Student: The target is an antibiotic biosynthesis monooxygenase from Novosphingobium sp., with this sequence: MITYIAHMRVRRENSDAYKALIDEMAANVQAHEPGVVFYESFISDSDPEAWVVIEVYRDEAAFKAHWETDYIRPSVERTKPLIEEGSLEIRRYVSP

The starting binder is an antibody Fv, numbered sequentially along each chain: VH: QVQLQESGPGLVAPSQSLSITCTVSGFSNILPDDNWVRQPPGKGLEWLGMIDFLDNIVYNSALKSRLSISKDNSKSQVFLKMNSLHTDDTARYYCARLDIFYEEYWGQGTTVTVSS VL: DIVLTQSPASLSASVGETVTITCRASGNIDKYLAWYQQKQGKSPQLLVYYASYRADGVPSRFSGSGSGTQYSLKINSLQPDDFGSYYCQHEDDPYTFGGGTKLEIK

Backbone model:
Amino acid sequence: MITYIAHMRVRRENSDAYKALIDEMAANVQAHEPGVVFYESFISDSDPEAWVVIEVYRDEAAFKAHWETDYIRPSVERTKPLIEEGSLEIRRYVSP
Amino acid sequence: QVQLQESGPGLVAPSQSLSITCTVSGFSNILPDDNWVRQPPGKGLEWLGMIDFLDNIVYNSALKSRLSISKDNSKSQVFLKMNSLHTDDTARYYCARLDIFYEEYWGQGTTVTVSS
Amino acid sequence: DIVLTQSPASLSASVGETVTITCRASGNIDKYLAWYQQKQGKSPQLLVYYASYRADGVPSRFSGSGSGTQYSLKINSLQPDDFGSYYCQHEDDPYTFGGGTKLEIK
């Protein structure tokens, strides 16, 4: 399995809009992508502007298929303005 | 700080091949698309091709038969090869990296002169 | 393949003026269009992506607009640092550039 953990900051004024976009992506993933094991967002319980998105894929083919869907590019373009400039950090992990 | 640097041959004879290396430093956490762009002296920008973070490669259709793009992630390098050079291939050659969130980085470019 | 036609090819303007540069696509590109600035002897810099979103650090006097086949870049209150060349680019395969617009001080 392959895990991506994306950390970002979202200002409070953008939180509702960002959550709506992430929920839309999660619904698309659940409806169309059986290779995605887990796709959810979380906020820090001590800092509501600190977000994490956790994505778990069965294999590299599932990761590639996710990024080749027709809904990923519009989602990225709509979410970029809502994320605090320079705050996005993505790390990749693989099964031991 | 992210930096891109092109390394190329400078002067090449017609009918020979061009090889340029783009070395990326300081880039840490964004899924990149790597592009090659050239600019002939006094002229506009021409897109040559791209290798995306999924390893898909696309080329300028007019040049596709002469171009090869590859990368070595372990060395943080991207490569351009162009065969069968003409004097019209004289240009400044750039590599450019775009991440999925539209952060963009350009090298300074390297000048290649195709002359006998 | 998509062809991008920029106009004008060159433009003279004074500091403080407002200018508009246009980019016409040969087919619908669904707002997948970027704008770049290139100063003499420098590498290009992204100004606008997806037709209307400003790249990070770009002043608000730059604005992009358009849809379908017709796009424009507007520069309000020109500053001395705004003079140079401007290019549109299709943000999908083929990632074609427009022919450029040279913006010169009057």

Where is the site?

Tutor: It spans helices, loops and strands. The target offers hydrophobic surface at Phe63, Trp67, Val76, Ile83 and Leu88, with charges nearby at Arg73, Glu77 and Lys80. All structures and binding outcomes here are computational estimates, not measurements. Each variant is compared with the parent, the best design so far.

Student: Do light-chain Y32R and Y53L reduce affinity?

Tutor: No, predicted affinity stays about the same, so the parent stands. Light-chain Tyr32 lies against the target's Arg73, whereas arginine forms a salt bridge with Glu77. Light-chain Tyr53 rests on the target's Pro81, while leucine only grazes Glu77. Gains and losses may cancel.

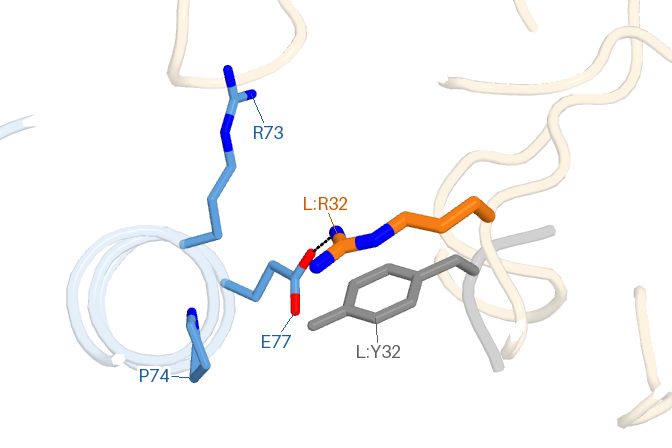
Light-chain Y32R near the target's Arg73, Pro74 and Glu77, with the old side chain gray, the new one orange and target residues blue. Each close-up shows one of several predicted models, with close polar atoms joined by dashes; the text counts only contacts that most of the models share.

Student: Tell me if heavy-chain N29M compromises binding.

Tutor: No, modelled binding is intact, though no better. Asn29 only brushes the target's Leu88, Glu89 and Ile90, and methionine finds no lasting partner, so little seems at stake. The parent stays.

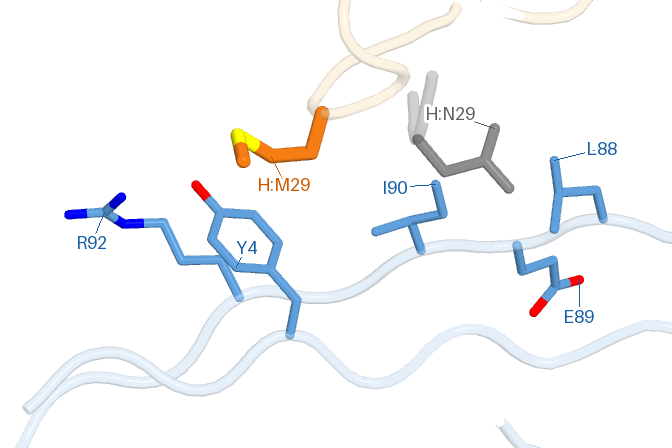
Heavy-chain N29M beside the target's Leu88, Glu89 and Ile90.

Student: What do heavy-chain I30V and P32L do to affinity?

Tutor: They raise predicted affinity, and this variant becomes the parent. Heavy-chain Ile30 leans on the target's Leu88; the smaller valine instead meets Tyr4 and Ile90, perhaps fitting the strands better. Heavy-chain position 32 makes no consistent contact either way, but removing proline could free the loop's backbone. Neither edit can take sole credit.

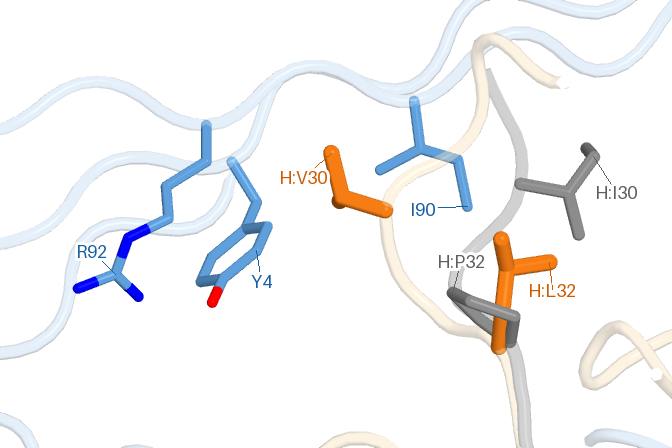
Heavy-chain I30V and P32L near the target's Tyr4, Ile90 and Arg92, with the old binder overlaid on the new pose.

Student: Should heavy-chain L31V with light-chain Y32R be avoided?

Tutor: Yes, computed binding drops sharply. Heavy-chain Leu31 reaches the target's Trp67 and Ile90, and the shorter valine holds neither. Light-chain Arg32 now sits near the target's Arg73, positive beside positive, where tyrosine had nestled. Either change could hurt.

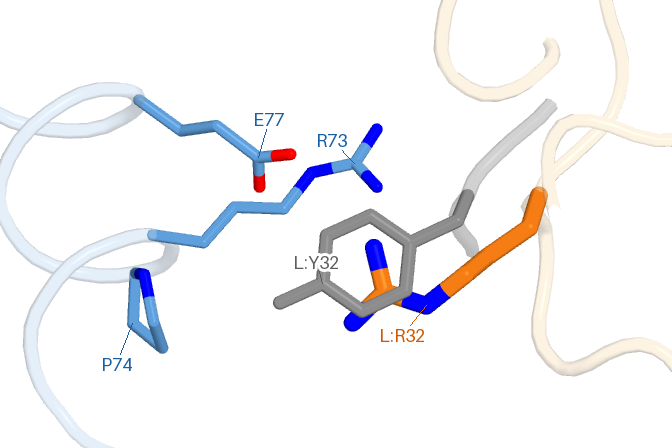
Light-chain Y32R with the target's Arg73, Pro74 and Glu77.

Student: Does light-chain Y53T reduce affinity?

Tutor: No, it raises predicted affinity and is carried forward. Threonine gives up tyrosine's contact with the target's Pro81, and heavy-chain Tyr102 and light-chain Tyr32 release the target's Glu77 and Arg73. However, heavy-chain Ser28 now lies against the target's Glu89, hydrogen-bonds to Leu88's backbone and pairs backbone to backbone with Ile90. Removing the ring may let the antibody settle toward that strand.

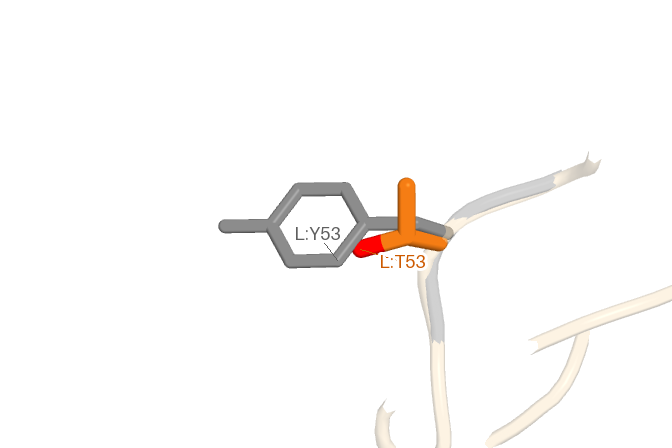
Light-chain Y53T, with the old binder overlaid on the new pose and no target residue close enough to draw.

Student: Tell me if heavy-chain F101L compromises binding.

Tutor: Yes, modelled binding is weaker. Phe101 covers the target's Val76, Lys80, Ile83 and Leu88. Leucine keeps the backbone hydrogen bond to Lys80 and most of that patch, but loses Val76. The patch seems to need the ring's reach as well as its hydrophobicity.

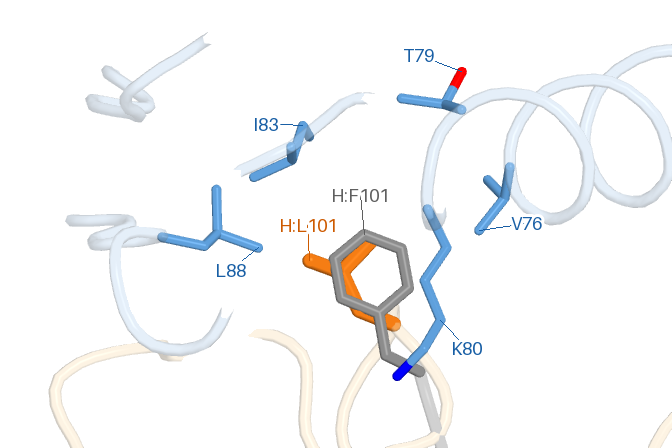
Heavy-chain F101L among the target's Val76, Lys80, Ile83 and Leu88.

Student: What do heavy-chain V30P and F101I do to affinity?

Tutor: They greatly reduce predicted affinity. Heavy-chain Pro30 still meets the target's Tyr4 and Ile90, but valine's backbone hydrogen bond with Ile90 disappears; proline has no amide hydrogen to donate. Heavy-chain Ile101 keeps the target's Lys80 and Leu88 but loses Val76, Ile83 and the backbone bond to Lys80. Both edits plausibly contribute.

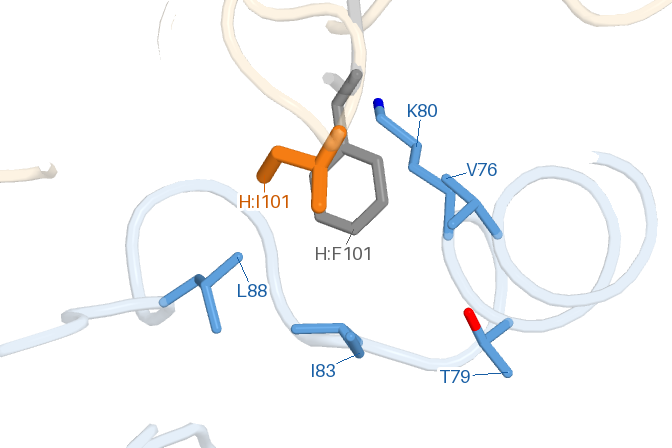
Heavy-chain F101I among the target's Val76, Lys80, Ile83 and Leu88.

Student: Should heavy-chain L31I with I100P be avoided?

Tutor: Yes, computed binding falls steeply. Heavy-chain Ile31 keeps leucine's contacts and adds the target's Tyr4, while heavy-chain Pro100 keeps Trp67 but loses Val76. Heavy-chain Ser28 also loses its bond to the target's Leu88. With new polar contacts appearing elsewhere, this hardly explains so large a fall; proline or the branched isoleucine may strain a loop.

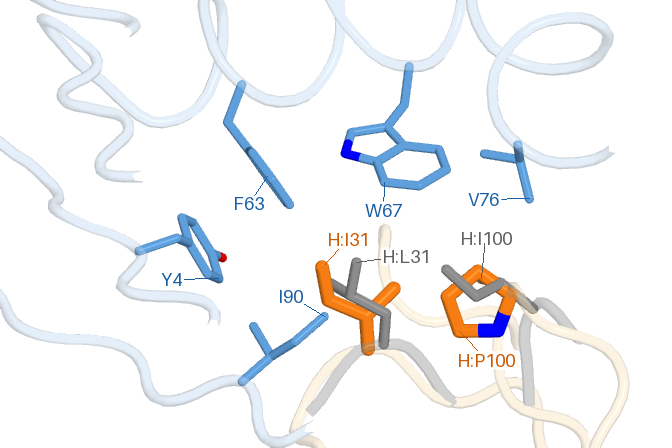
Heavy-chain L31I and I100P near the target's Tyr4, Trp67, Val76 and Ile90.

Student: Do heavy-chain S28A and L31N reduce affinity?

Tutor: Yes, predicted affinity is far lower. Heavy-chain Ala28 loses serine's hold on the target's Leu88, Glu89 and Ile90, merely skimming Arg91. Heavy-chain Asn31 makes only glancing contacts where leucine sat firmly against the target's Trp67 and Ile90. A polar amide probably suits that hydrophobic spot poorly, though the edits' effects cannot be separated.

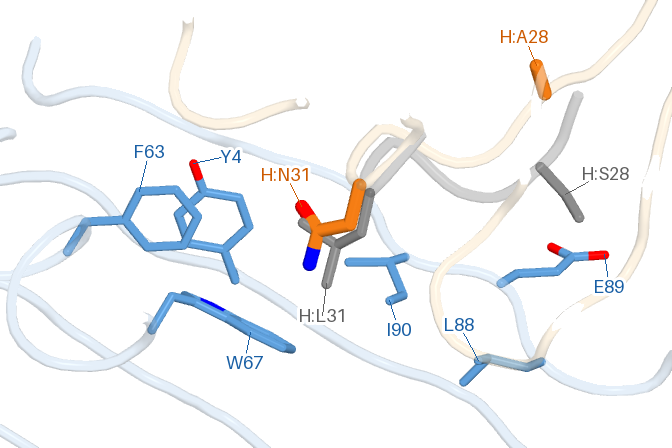
Heavy-chain S28A and L31N by the target's Trp67, Leu88, Glu89 and Ile90.

Student: Tell me if heavy-chain S28H and F53N compromise binding.

Tutor: Yes, severely, in the prediction. Heavy-chain His28 loses serine's hydrogen bonds and just brushes the target's Ile90, perhaps being too bulky to sit close. Heavy-chain Phe53 rests against the target's Phe63 and Trp67, aromatic rings that the small, polar asparagine hardly reaches.

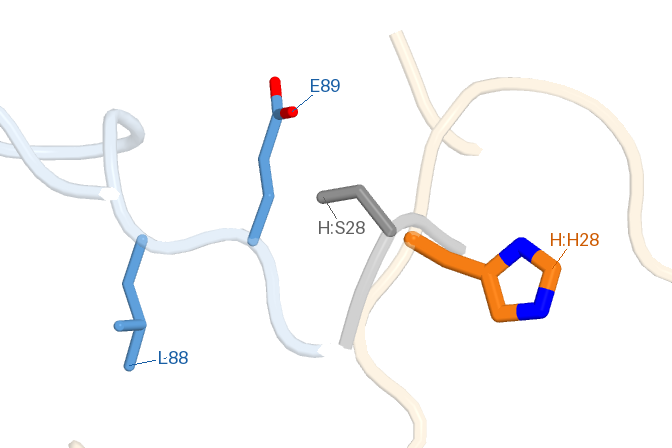
Heavy-chain S28H beside the target's Leu88 and Glu89.

Student: What do heavy-chain N29E and L31P do to affinity?

Tutor: They reduce predicted affinity by a wide margin, and the pose shifts. Heavy-chain position 29 moves from the target's Ile90 to Arg91 and Arg92, bonding to the latter's backbone. Heavy-chain Pro31 meets the target's Tyr4 instead of Trp67 and Ile90, and heavy-chain Ser28 loses its grip on the strand. The new contacts apparently cannot replace the old arrangement.

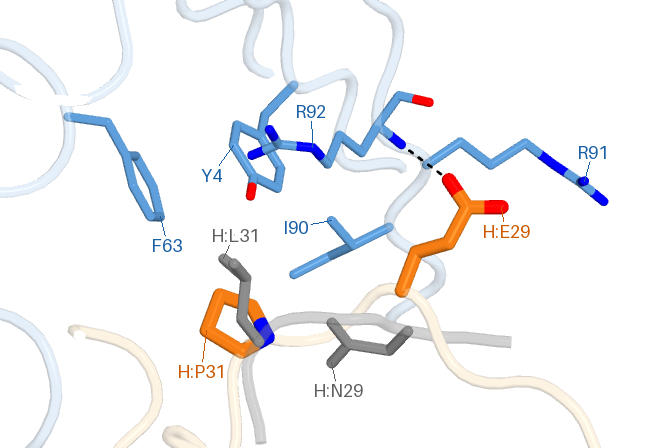
Heavy-chain N29E and L31P near the target's Tyr4, Ile90, Arg91 and Arg92, with the old binder overlaid on the new pose.

Student: Should heavy-chain S28G with F53Y be avoided?

Tutor: Yes, modelled binding is much weaker. Glycine loses serine's strand contacts, and heavy-chain Val30 loses its backbone bond to the target's Ile90 too. Heavy-chain Tyr53 keeps the target's Trp67 but not Phe63. A floppier loop, a poorly accommodated hydroxyl or both could be responsible.

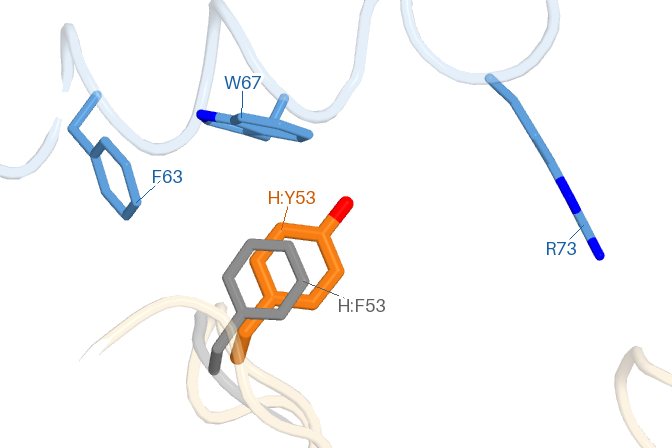
Heavy-chain F53Y near the target's Phe63, Trp67 and Arg73.

Student: Do heavy-chain S28T and light-chain D30G reduce affinity?

Tutor: No, they raise predicted affinity, giving a new parent. Heavy-chain Thr28 keeps the target's Glu89 and the backbone pairing with Ile90, so the lost bond to Leu88 looks dispensable. Light-chain position 30 stays clear of the target, but neighboring Lys31 gains a salt bridge to the target's Glu77, perhaps freed by removing aspartate's charge. Light-chain Tyr50 also settles against that glutamate, and heavy-chain Phe101 adds the target's Thr79. The credit belongs to the pair.

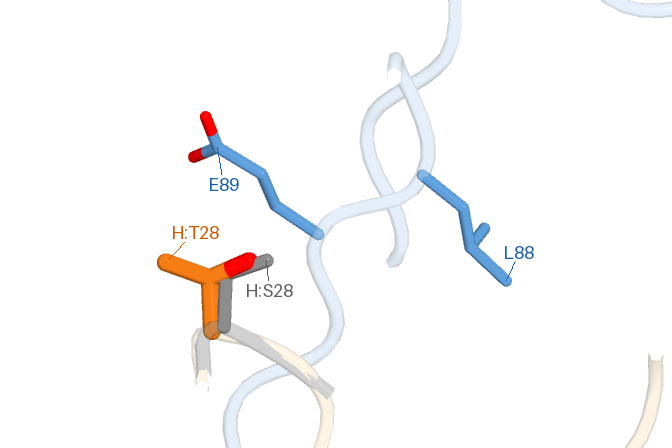
Heavy-chain S28T beside the target's Leu88 and Glu89.

Student: Tell me if heavy-chain L98I and light-chain R54L compromise binding.

Tutor: No, computed binding is about the same. Neither position engages the target consistently, before or after, and the parent stays.

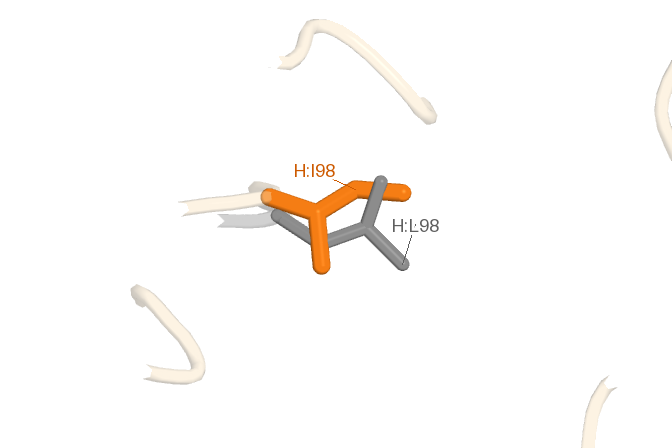
Heavy-chain L98I, with no target residue close enough to draw.

Student: What do heavy-chain N56D and light-chain R54L do to affinity?

Tutor: They leave predicted affinity essentially alone and are not kept. Heavy-chain Asn56 hydrogen-bonds to the target's Lys64. Aspartate makes that a salt bridge but also sits near the target's Glu68, so repulsion may offset the attraction. Light-chain position 54 remains out of contact.

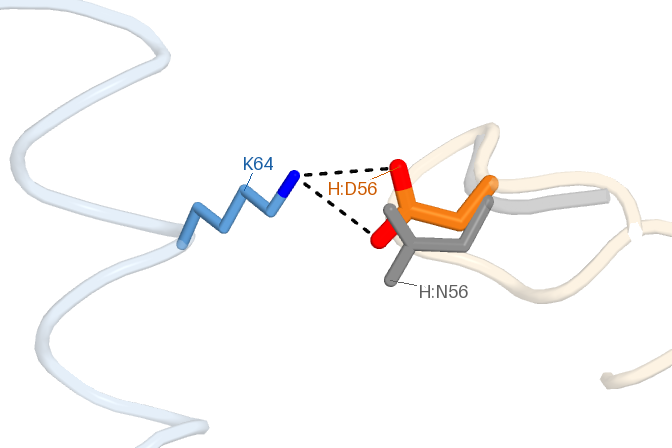
Heavy-chain N56D with the target's Lys64.

Student: Should light-chain R54L alone be avoided?

Tutor: Not necessarily; it is predicted to be neutral, and the parent stands. Neither side chain holds the target, so this charge seems unimportant to the interface.

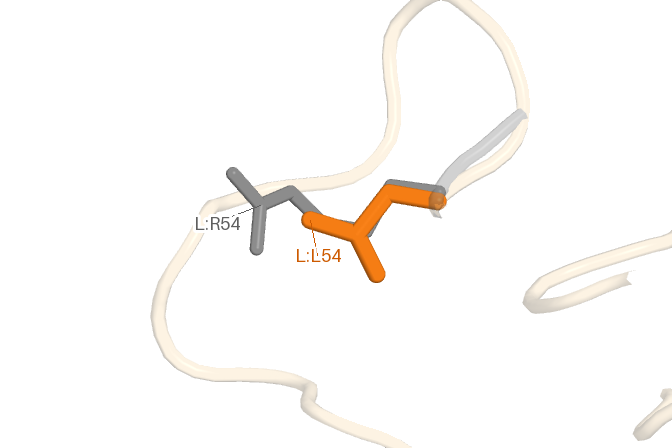
Light-chain R54L, with no target residue near enough to show.

Student: Does heavy-chain N56F reduce affinity?

Tutor: Yes, it lowers predicted affinity. Phenylalanine gives up asparagine's hydrogen bond to the target's Lys64 and finds nothing to replace it. Since aspartate is tolerated, this position seems to want a polar partner for the lysine.

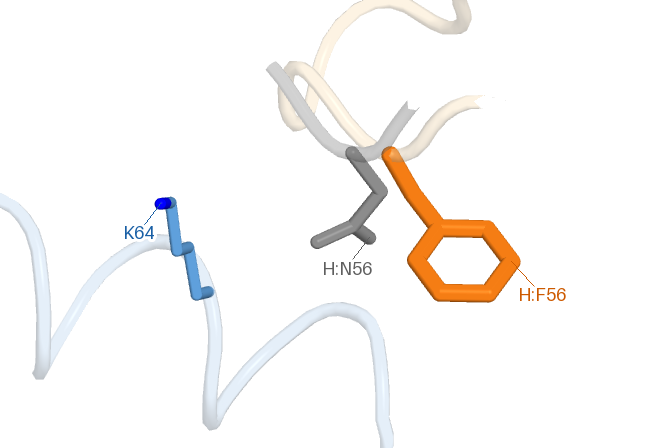
Heavy-chain N56F with the target's Lys64.

Student: Tell me if heavy-chain L98I alone compromises binding.

Tutor: No, modelled binding is intact but unimproved, so it is not kept. It exchanges similar side chains at a position with no sustained target contact.

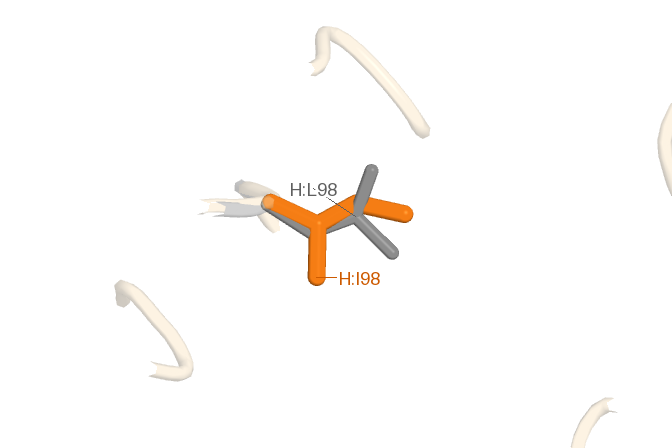
Heavy-chain L98I, with no target residue near enough to show.

Student: Which design is best overall?

Tutor: The one carrying heavy-chain S28T, I30V and P32L with light-chain D30G and Y53T. Its modelled interface is confident, and it is predicted to bind far better than the start. Its sequence is: VH: QVQLQESGPGLVAPSQSLSITCTVSGFTNVLLDDNWVRQPPGKGLEWLGMIDFLDNIVYNSALKSRLSISKDNSKSQVFLKMNSLHTDDTARYYCARLDIFYEEYWGQGTTVTVSS VL: DIVLTQSPASLSASVGETVTITCRASGNIGKYLAWYQQKQGKSPQLLVYYASTRADGVPSRFSGSGSGTQYSLKINSLQPDDFGSYYCQHEDDPYTFGGGTKLEIK

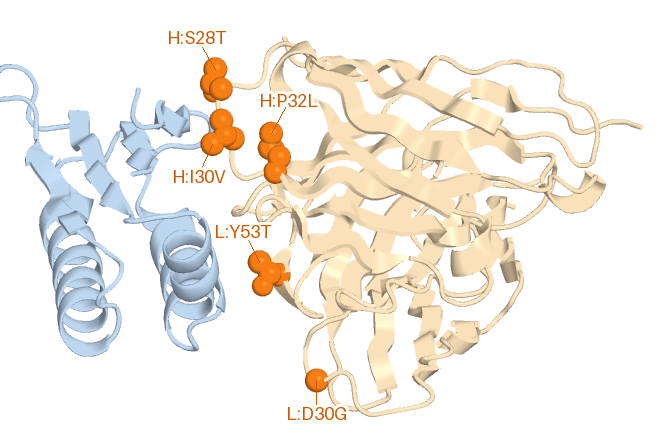
The final complex, with the target pale blue, the binder pale orange and side chains that differ from the start as orange spheres.

Student: What does this target want from a binder?

Tutor: The predictions favor a loop lying along the target's strand, with heavy-chain positions 28 and 30 pairing backbone to backbone with Ile90. That goes with threonine or serine at 28 and valine at 30. They also favor well-fitted hydrophobic side chains: heavy-chain Leu31 against the target's Tyr4, Trp67 and Ile90, heavy-chain Phe53 and Leu54 against Phe63 and Trp67, and heavy-chain Ile100 against Trp67 and Val76. Heavy-chain 101 does best with phenylalanine, spanning the target's Val76 to Leu88 patch.

Around that core, they favor polar partners: heavy-chain Asn56 for the target's Lys64, light-chain Lys31 and Tyr50 for its Glu77, and light-chain Tyr49 and Asp56 for its Lys80. At light-chain 53, the small threonine beats tyrosine.

They argue against shrinking heavy-chain Phe101 or putting phenylalanine at heavy-chain 56. They also disfavor replacing heavy-chain Leu31 or Phe53, proline at heavy-chain 30 or 100, alanine, glycine or histidine at heavy-chain 28, and positive charge beside the target's Arg73, though those warnings all come from paired edits and are less certain individually.